User: The target is a DUF952 domain-containing protein from an Actinomycetota bacterium: MVEHGSDTILHCFTPEEWAQAEATGVISPPSLEAEGFVHCSTDAQIDGVLERFYADVDEVVVGEVDLHRLTYLAPDSEVRWEAPAHPDGSPNTTAEADQRFPHVYGPIPLAAVTTTRVR

The starting design is a 91-residue minibinder: MSPAEEVIALIERLVRESPPGDYLSIYRAVREALKRFSYEEGEEVFEAARRLARRLKRELKRGEIESEEERQLAERLYTMLLYLIQIYRQP

Predicted structure:
Amino acid sequence: MVEHGSDTILHCFTPEEWAQAEATGVISPPSLEAEGFVHCSTDAQIDGVLERFYADVDEVVVGEVDLHRLTYLAPDSEVRWEAPAHPDGSPNTTAEADQRFPHVYGPIPLAAVTTTRVR
Amino acid sequence: MSPAEEVIALIERLVRESPPGDYLSIYRAVREALKRFSYEEGEEVFEAARRLARRLKRELKRGEIESEEERQLAERLYTMLLYLIQIYRQP
Repeated sequence: MVEHGSDTILHCFTPEEWAQAEATGVISPPSLEAEGFVHCSTDAQIDGVLERFYADVDEVVVGEVDLHRLTYLAPDSEVRWEAPAHPDGSPNTTAEADQRFPHVYGPIPLAAVTTTRVR
Repeated sequence: MSPAEEVIALIERLVRESPPGDYLSIYRAVREALKRFSYEEGEEVFEAARRLARRLKRELKRGEIESEEERQLAERLYTMLLYLIQIYRQP
């Protein structure tokens, strides 16, 4: 079943994370080491993510990651469409439990990002 | 002491004791500590972390922290709190 027909997924950057990606050429946020993957979202999911997790961050950068470029540039950074799982093992109890979110299991070359917007 | 107070105190202590930029070890310690708590108690920690982050952001922007050492600790604590808020339960 194809849940998403778009060839693009979105990543939210704090200003610090964005600066680090610009300096290194790679999206490698703390979640990659902490959880093994980079959190991403679809267009339909992004507003909820911004509201719940980025409300206290000024000038969030939202980057559009082109999945074709990602495959070319970093074939080992696999995209998995996964249901939310909490690190503490608790069950999903929100509307998000019926959704799958794109998780990228590896660093994302900044060259795979085609568009950014400040939110 | 509530779960939120316990975990926030842990975060404050670890940020003070750790080298700058050592967020992974702190994240792992906090994740381990949260295993003893219910989902709802974890949400209380999340809310407390947001309140503290807002206060620190305000104090940092207004120059209300006179000591350079204390300002640097506040910046590291603020950054750590944001990581927890953004990573721990993001789908």

Where do they meet?

Reply: Binder helix 4 and its tail lie against target H39, F53 and Y54. Helix 3 offers basic side chains to target D56 and D58, while helix 2 rests on target E33 and A34. All structures and outcomes here are computed predictions, not experimental measurements.

User: What does T79D+R89K+Q90R do?

Reply: The modelled interface deteriorates sharply, leaving no reliable pose. Originally, binder T79 grazes target E16, R89 meets target H86, and Q90 lies against target H39 and F53. Aspartate might repel E16, but no substitution can be blamed individually.

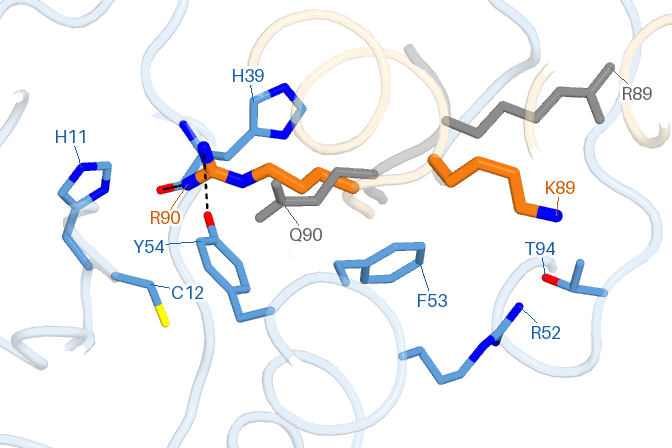
Q90R and R89K near target H39, R52 and F53, with old side chains gray, new ones orange and target residues blue. These views use one predicted model apiece and draw its polar contacts as dashes; the text goes by what most predictions agree on, which may be fewer bonds.

User: And P91Y, in the tail?

Reply: It is far inferior by the score. Tyrosine keeps proline's backbone hydrogen bond to target H39 and adds bonds to target H103 and Y54. However, binder I87 loses target E35, and Q90 loses H39. Fitting the ring may disturb its neighbours.

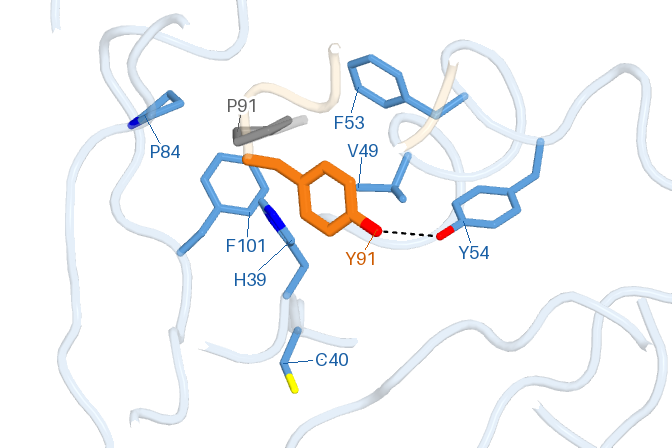
P91Y among target H39, V49, F53, Y54 and F101.

User: What about I87R?

Reply: This is predicted to impair binding severely. Isoleucine sits against target P30, S31 and E35, whereas the arginine variant has no dependable placement. A long, charged chain may fit poorly there despite the nearby acid.

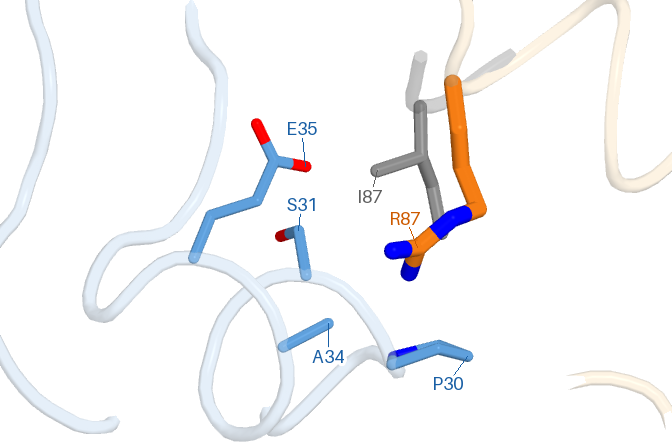
I87R beside target P30, S31 and E35.

User: How does L24R+Q86Y+P91A fare?

Reply: It is expected to reduce affinity greatly, and its pose is uncertain. It alters the binder's contacts with target E33 and A34 through L24, F53 and Y54 through Q86, and F101 through P91, so the cause is unresolved.

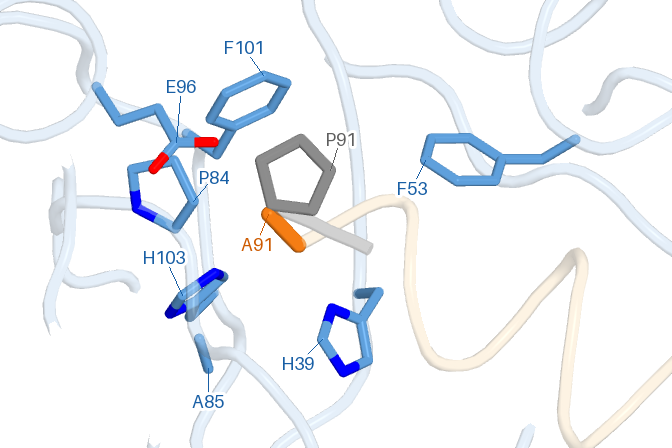
P91A with target H39, F53, P84 and F101.

User: And Q86Y alone?

Reply: The modelled interface again deteriorates badly, with no convincing pose. Glutamine fits against target F53 and Y54, where a rigid ring may be harder to accommodate.

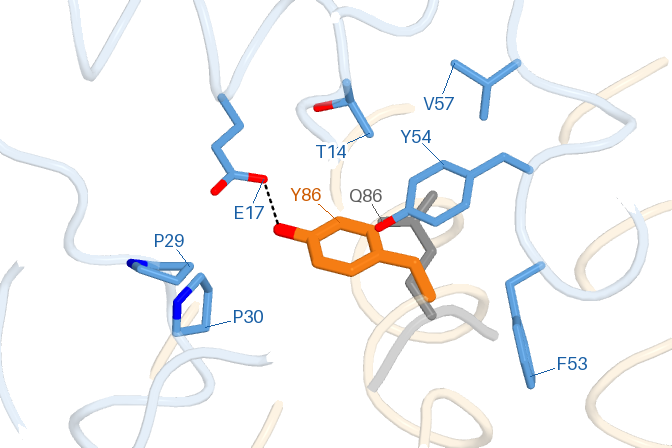
Q86Y near target F53, Y54 and V57.

User: What happens with T79M+Y88W+Q90G?

Reply: The variant is much inferior by the score and cannot be placed confidently. Glycine removes the side chain touching target H39 and F53, a plausible cost, but the residues facing target E16 and P87 change too.

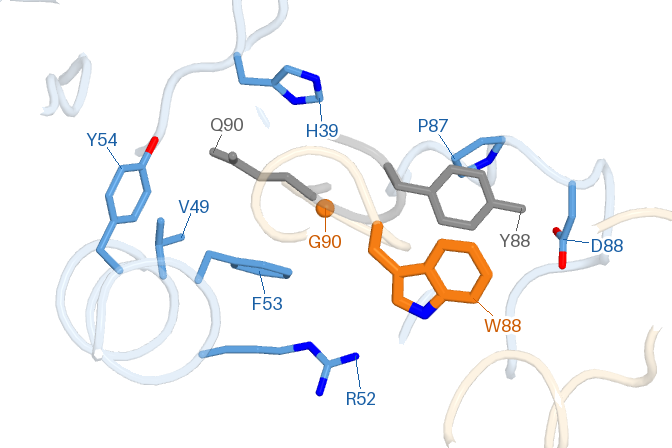
Q90G and Y88W with target H39, F53 and P87.

User: Does P91E suit the site?

Reply: It is predicted to impair binding heavily, and no trustworthy pose emerges. Proline nestles among target F53, P84, E96 and F101. Glutamate would bring negative charge into largely nonpolar surroundings that already contain an acid.

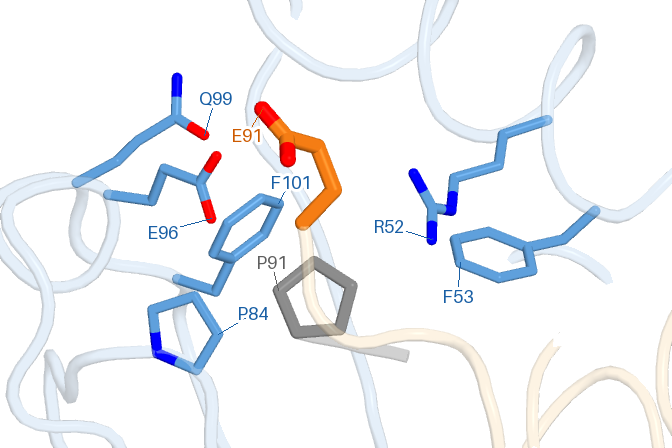
P91E beside target F53, P84, E96 and F101.

User: What of A9R+I85F+Q86Y?

Reply: This is expected to reduce affinity. Binder position 9 stays away from the target, F85 loses isoleucine's contact with target F53, and Y86 only brushes target F53, Y54 and V57. The larger rings yield less packing, although a pose survives here.

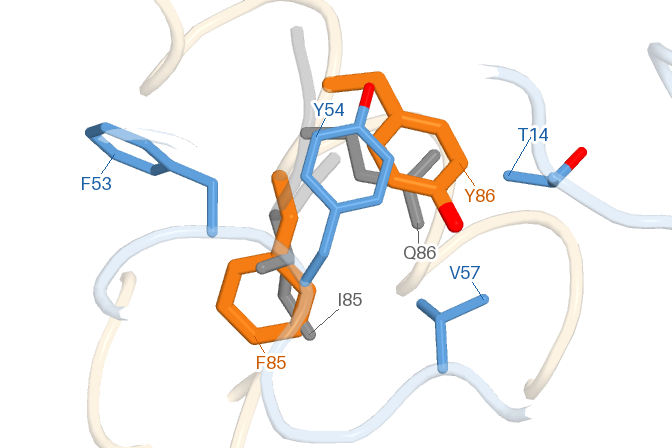
Q86Y and I85F near target F53, Y54 and V57.

User: And K35R+Q86Y+P91A?

Reply: The modelled interface deteriorates greatly, without a credible pose. Binder K35 has no steady contact to lose, and alanine shrinks the side chain facing target F101. Q86Y, already costly alone, could be sufficient explanation.

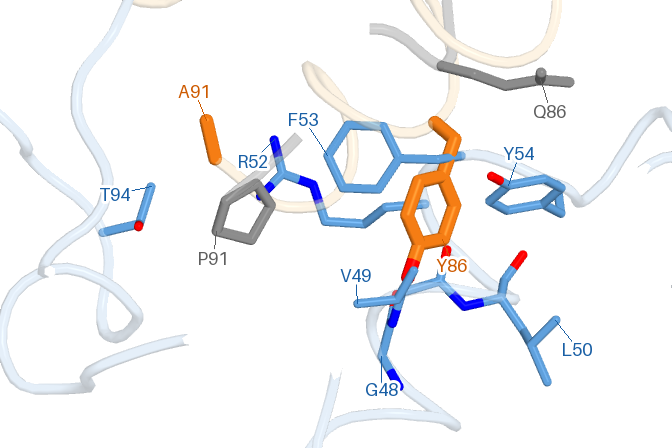
P91A and Q86Y, overlaid on the earlier design's pose, with target V49, F53 and Y54.

User: How about K57R+Y88W+P91Y?

Reply: This is predicted to improve binding and becomes the current lead. Binder R57 keeps lysine's salt bridge to target D58 and adds one to D56. W88 retains target P87 and gains a backbone hydrogen bond to target H86. Y91 reaches target V49, F53 and F101 and hydrogen-bonds to Y54. The pose shifts, bringing helix 2 onto target P30. Since P91Y alone does poorly, its value apparently depends on the accompanying substitutions.

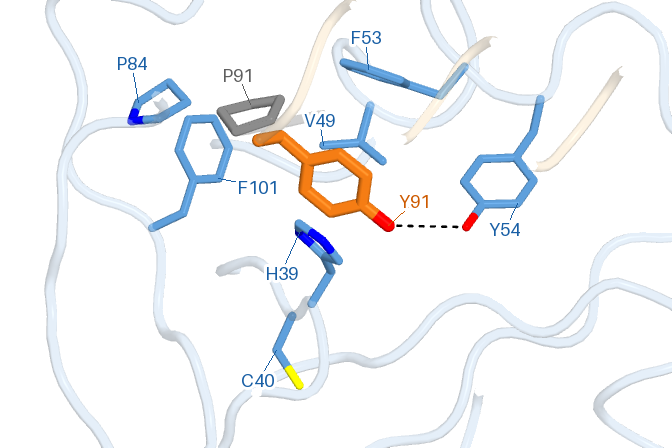
P91Y surrounded by target H39, V49, F53, Y54 and F101.

User: What does T79Y+R89V do to that lead?

Reply: It is far inferior by the score. Binder Y79 only skims target E16, which threonine contacts in the lead. V89 gives up arginine's packing on target F53 and T94 and its backbone bond to target N92. Binder Y27 also loses its hydrogen bond to target E35.

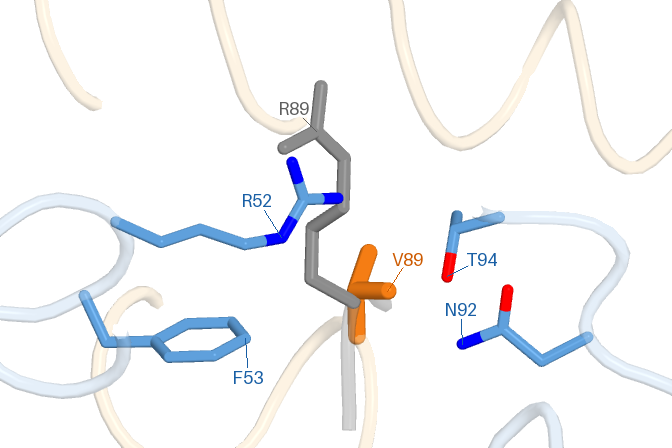
R89V near target R52, F53, N92 and T94.

User: And I87F+R89K?

Reply: The pair is expected to reduce affinity substantially. Binder F87 gains target P30 and S31, but K89 loses F53 and N92, and binder L24 and Y27 leave P30. The new ring may displace helix 2.

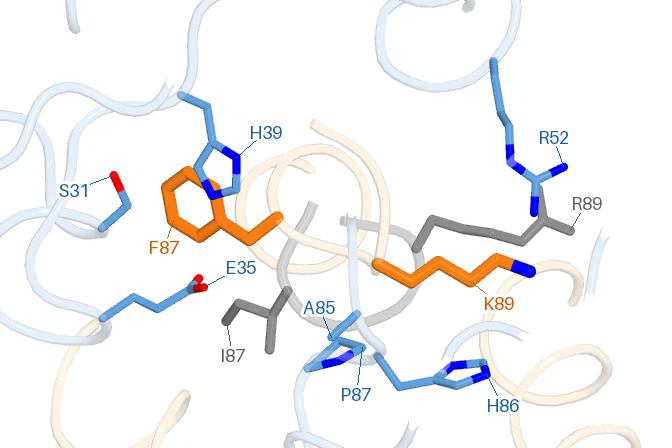
R89K and I87F with target S31, E35, R52 and H86.

User: What about I85M?

Reply: The modelled interface improves, making this the current lead. Methionine touches target F53 more lightly than isoleucine does, while binder Q90 gains target P84. Flexibility may help the tail settle, but the contacts do not clearly explain the gain.

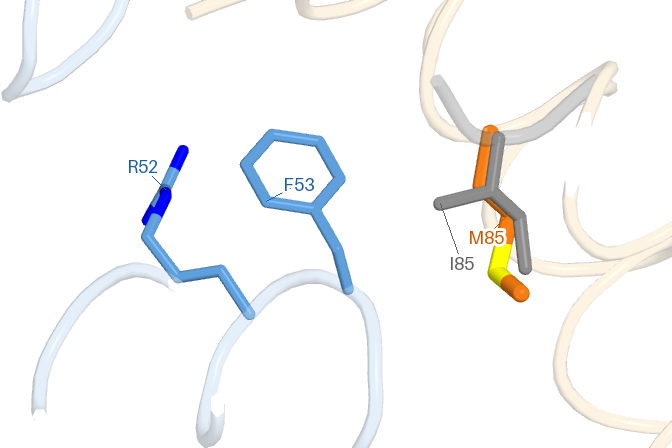
I85M beside target R52 and F53.

User: How does R31Q+Q86F+I87Y compare?

Reply: It is predicted to impair binding drastically, with no reliable pose. Phenylalanine cannot make binder Q86's hydrogen bond to target Y54, and both other substitutions alter residues near target E35. Their separate effects are unknown.

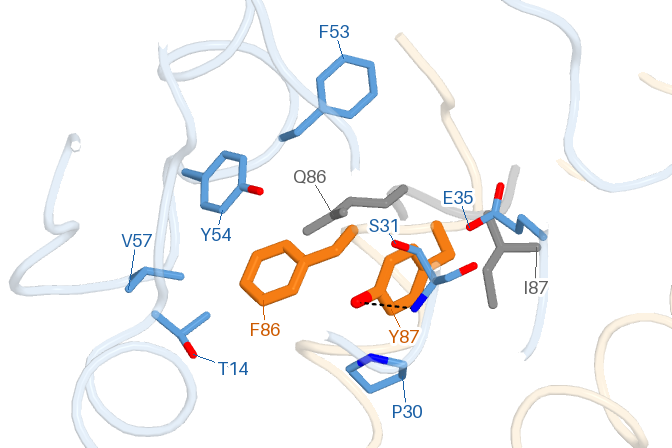
I87Y and Q86F with target P30, E35, F53 and Y54.

User: And E59M?

Reply: It is inferior by the score. Neither side chain steadily touches the target, so contacts offer no explanation.

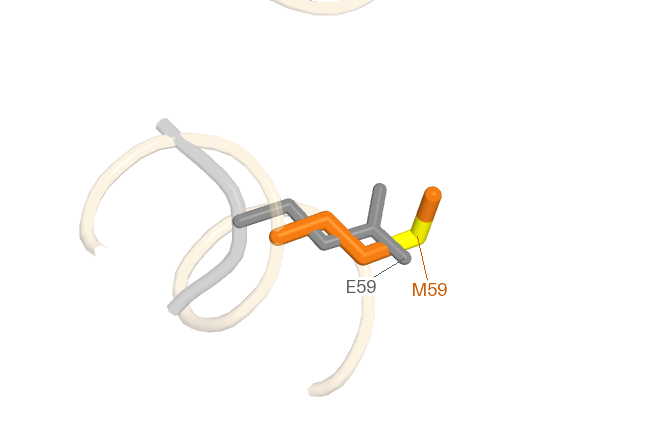
E59M, with no target residue close enough to draw.

User: What if R57K restores the lysine?

Reply: That is expected to reduce affinity. Lysine keeps the salt bridge to target D58 but loses those links that arginine makes to the D56 side chain and A55 backbone. This isolates arginine's contribution, probably because its broad guanidinium group can engage several partners.

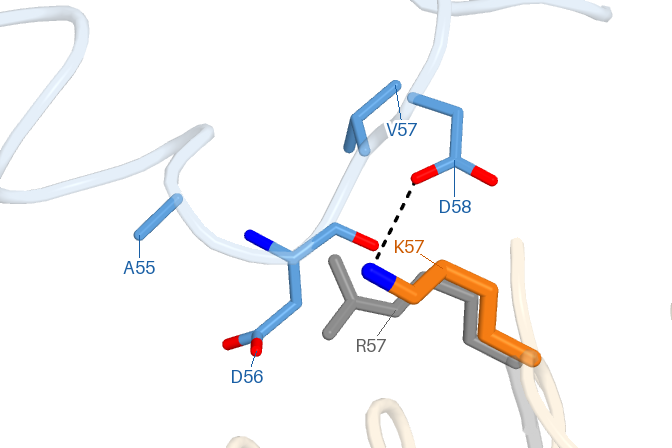
R57K alongside target A55, D56 and D58.

User: What comes of R31Y+K61A+L82F?

Reply: The modelled interface deteriorates markedly. Binder Y31 adds target P87, and F82 extends from target V57 to F53 and Y54. However, A61 forfeits the salt bridge to target D58, and binder R89 loses its bond to target N92. The added packing apparently cannot compensate.

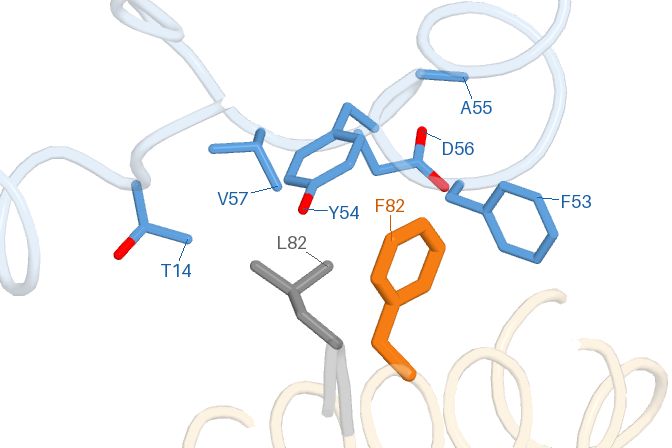
L82F near target F53, Y54 and V57.

User: And T79Q+R89A?

Reply: This is predicted to improve binding and becomes the current lead. Where threonine grazes target E16, Q79 hydrogen-bonds to target T14. A89 keeps the F53 contact and N92 backbone bond while removing a positive charge beside target R52, although binder R50 now approaches that residue. Charge relief alone is an incomplete explanation, since the valine variant also removes the charge and does poorly. Either substitution, or both, may help.

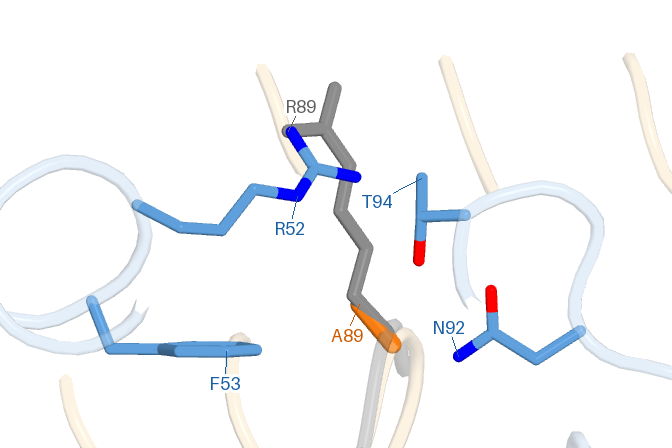
R89A with target R52, F53, N92 and T94.

User: Which design is best overall?

Reply: The one carrying K57R+T79Q+I85M+Y88W+R89A+P91Y, which is far superior to the start by the score and has a confidently predicted interface: MSPAEEVIALIERLVRESPPGDYLSIYRAVREALKRFSYEEGEEVFEAARRLARRLRRELKRGEIESEEERQLAERLYQMLLYLMQIWAQY

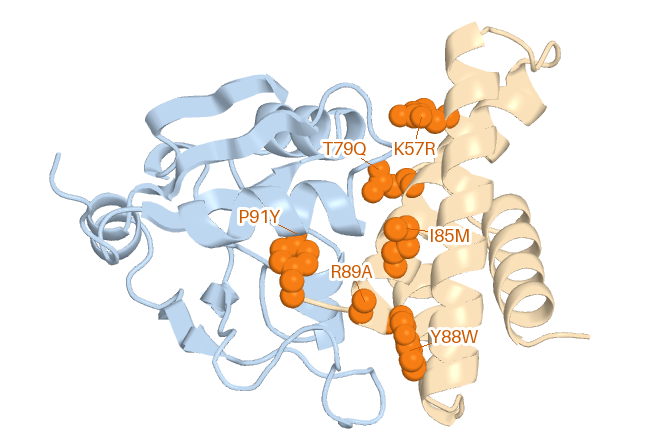
The final complex, with the target pale blue, the binder pale orange and side chains that differ from the start as orange spheres.

User: So what does this target want from a binder?

Reply: The predictions favor basic residues at binder positions 54, 57 and 61 against target D56 and D58, with arginine preferred at 57. Around target F53 and Y54, they favor flexible methionine at 85 and hydrogen-bonding glutamine at 86. Binder L24 and Y27 cover target P30, while Y27 and Q90 hydrogen-bond to target E35.

Other preferences are supported only in combination: tryptophan at 88 against target H86 and P87 with tyrosine at 91 in the pocket by target F101, both alongside R57, and polar glutamine at 79 with small alanine at 89.

The predictions argue against arginine at 87, glutamate at 91 and tyrosine at 91 on its own. Every variant with a ring at 86 or 87 also fares worse, so extra aromatic bulk seems useful only where the whole pose accommodates it.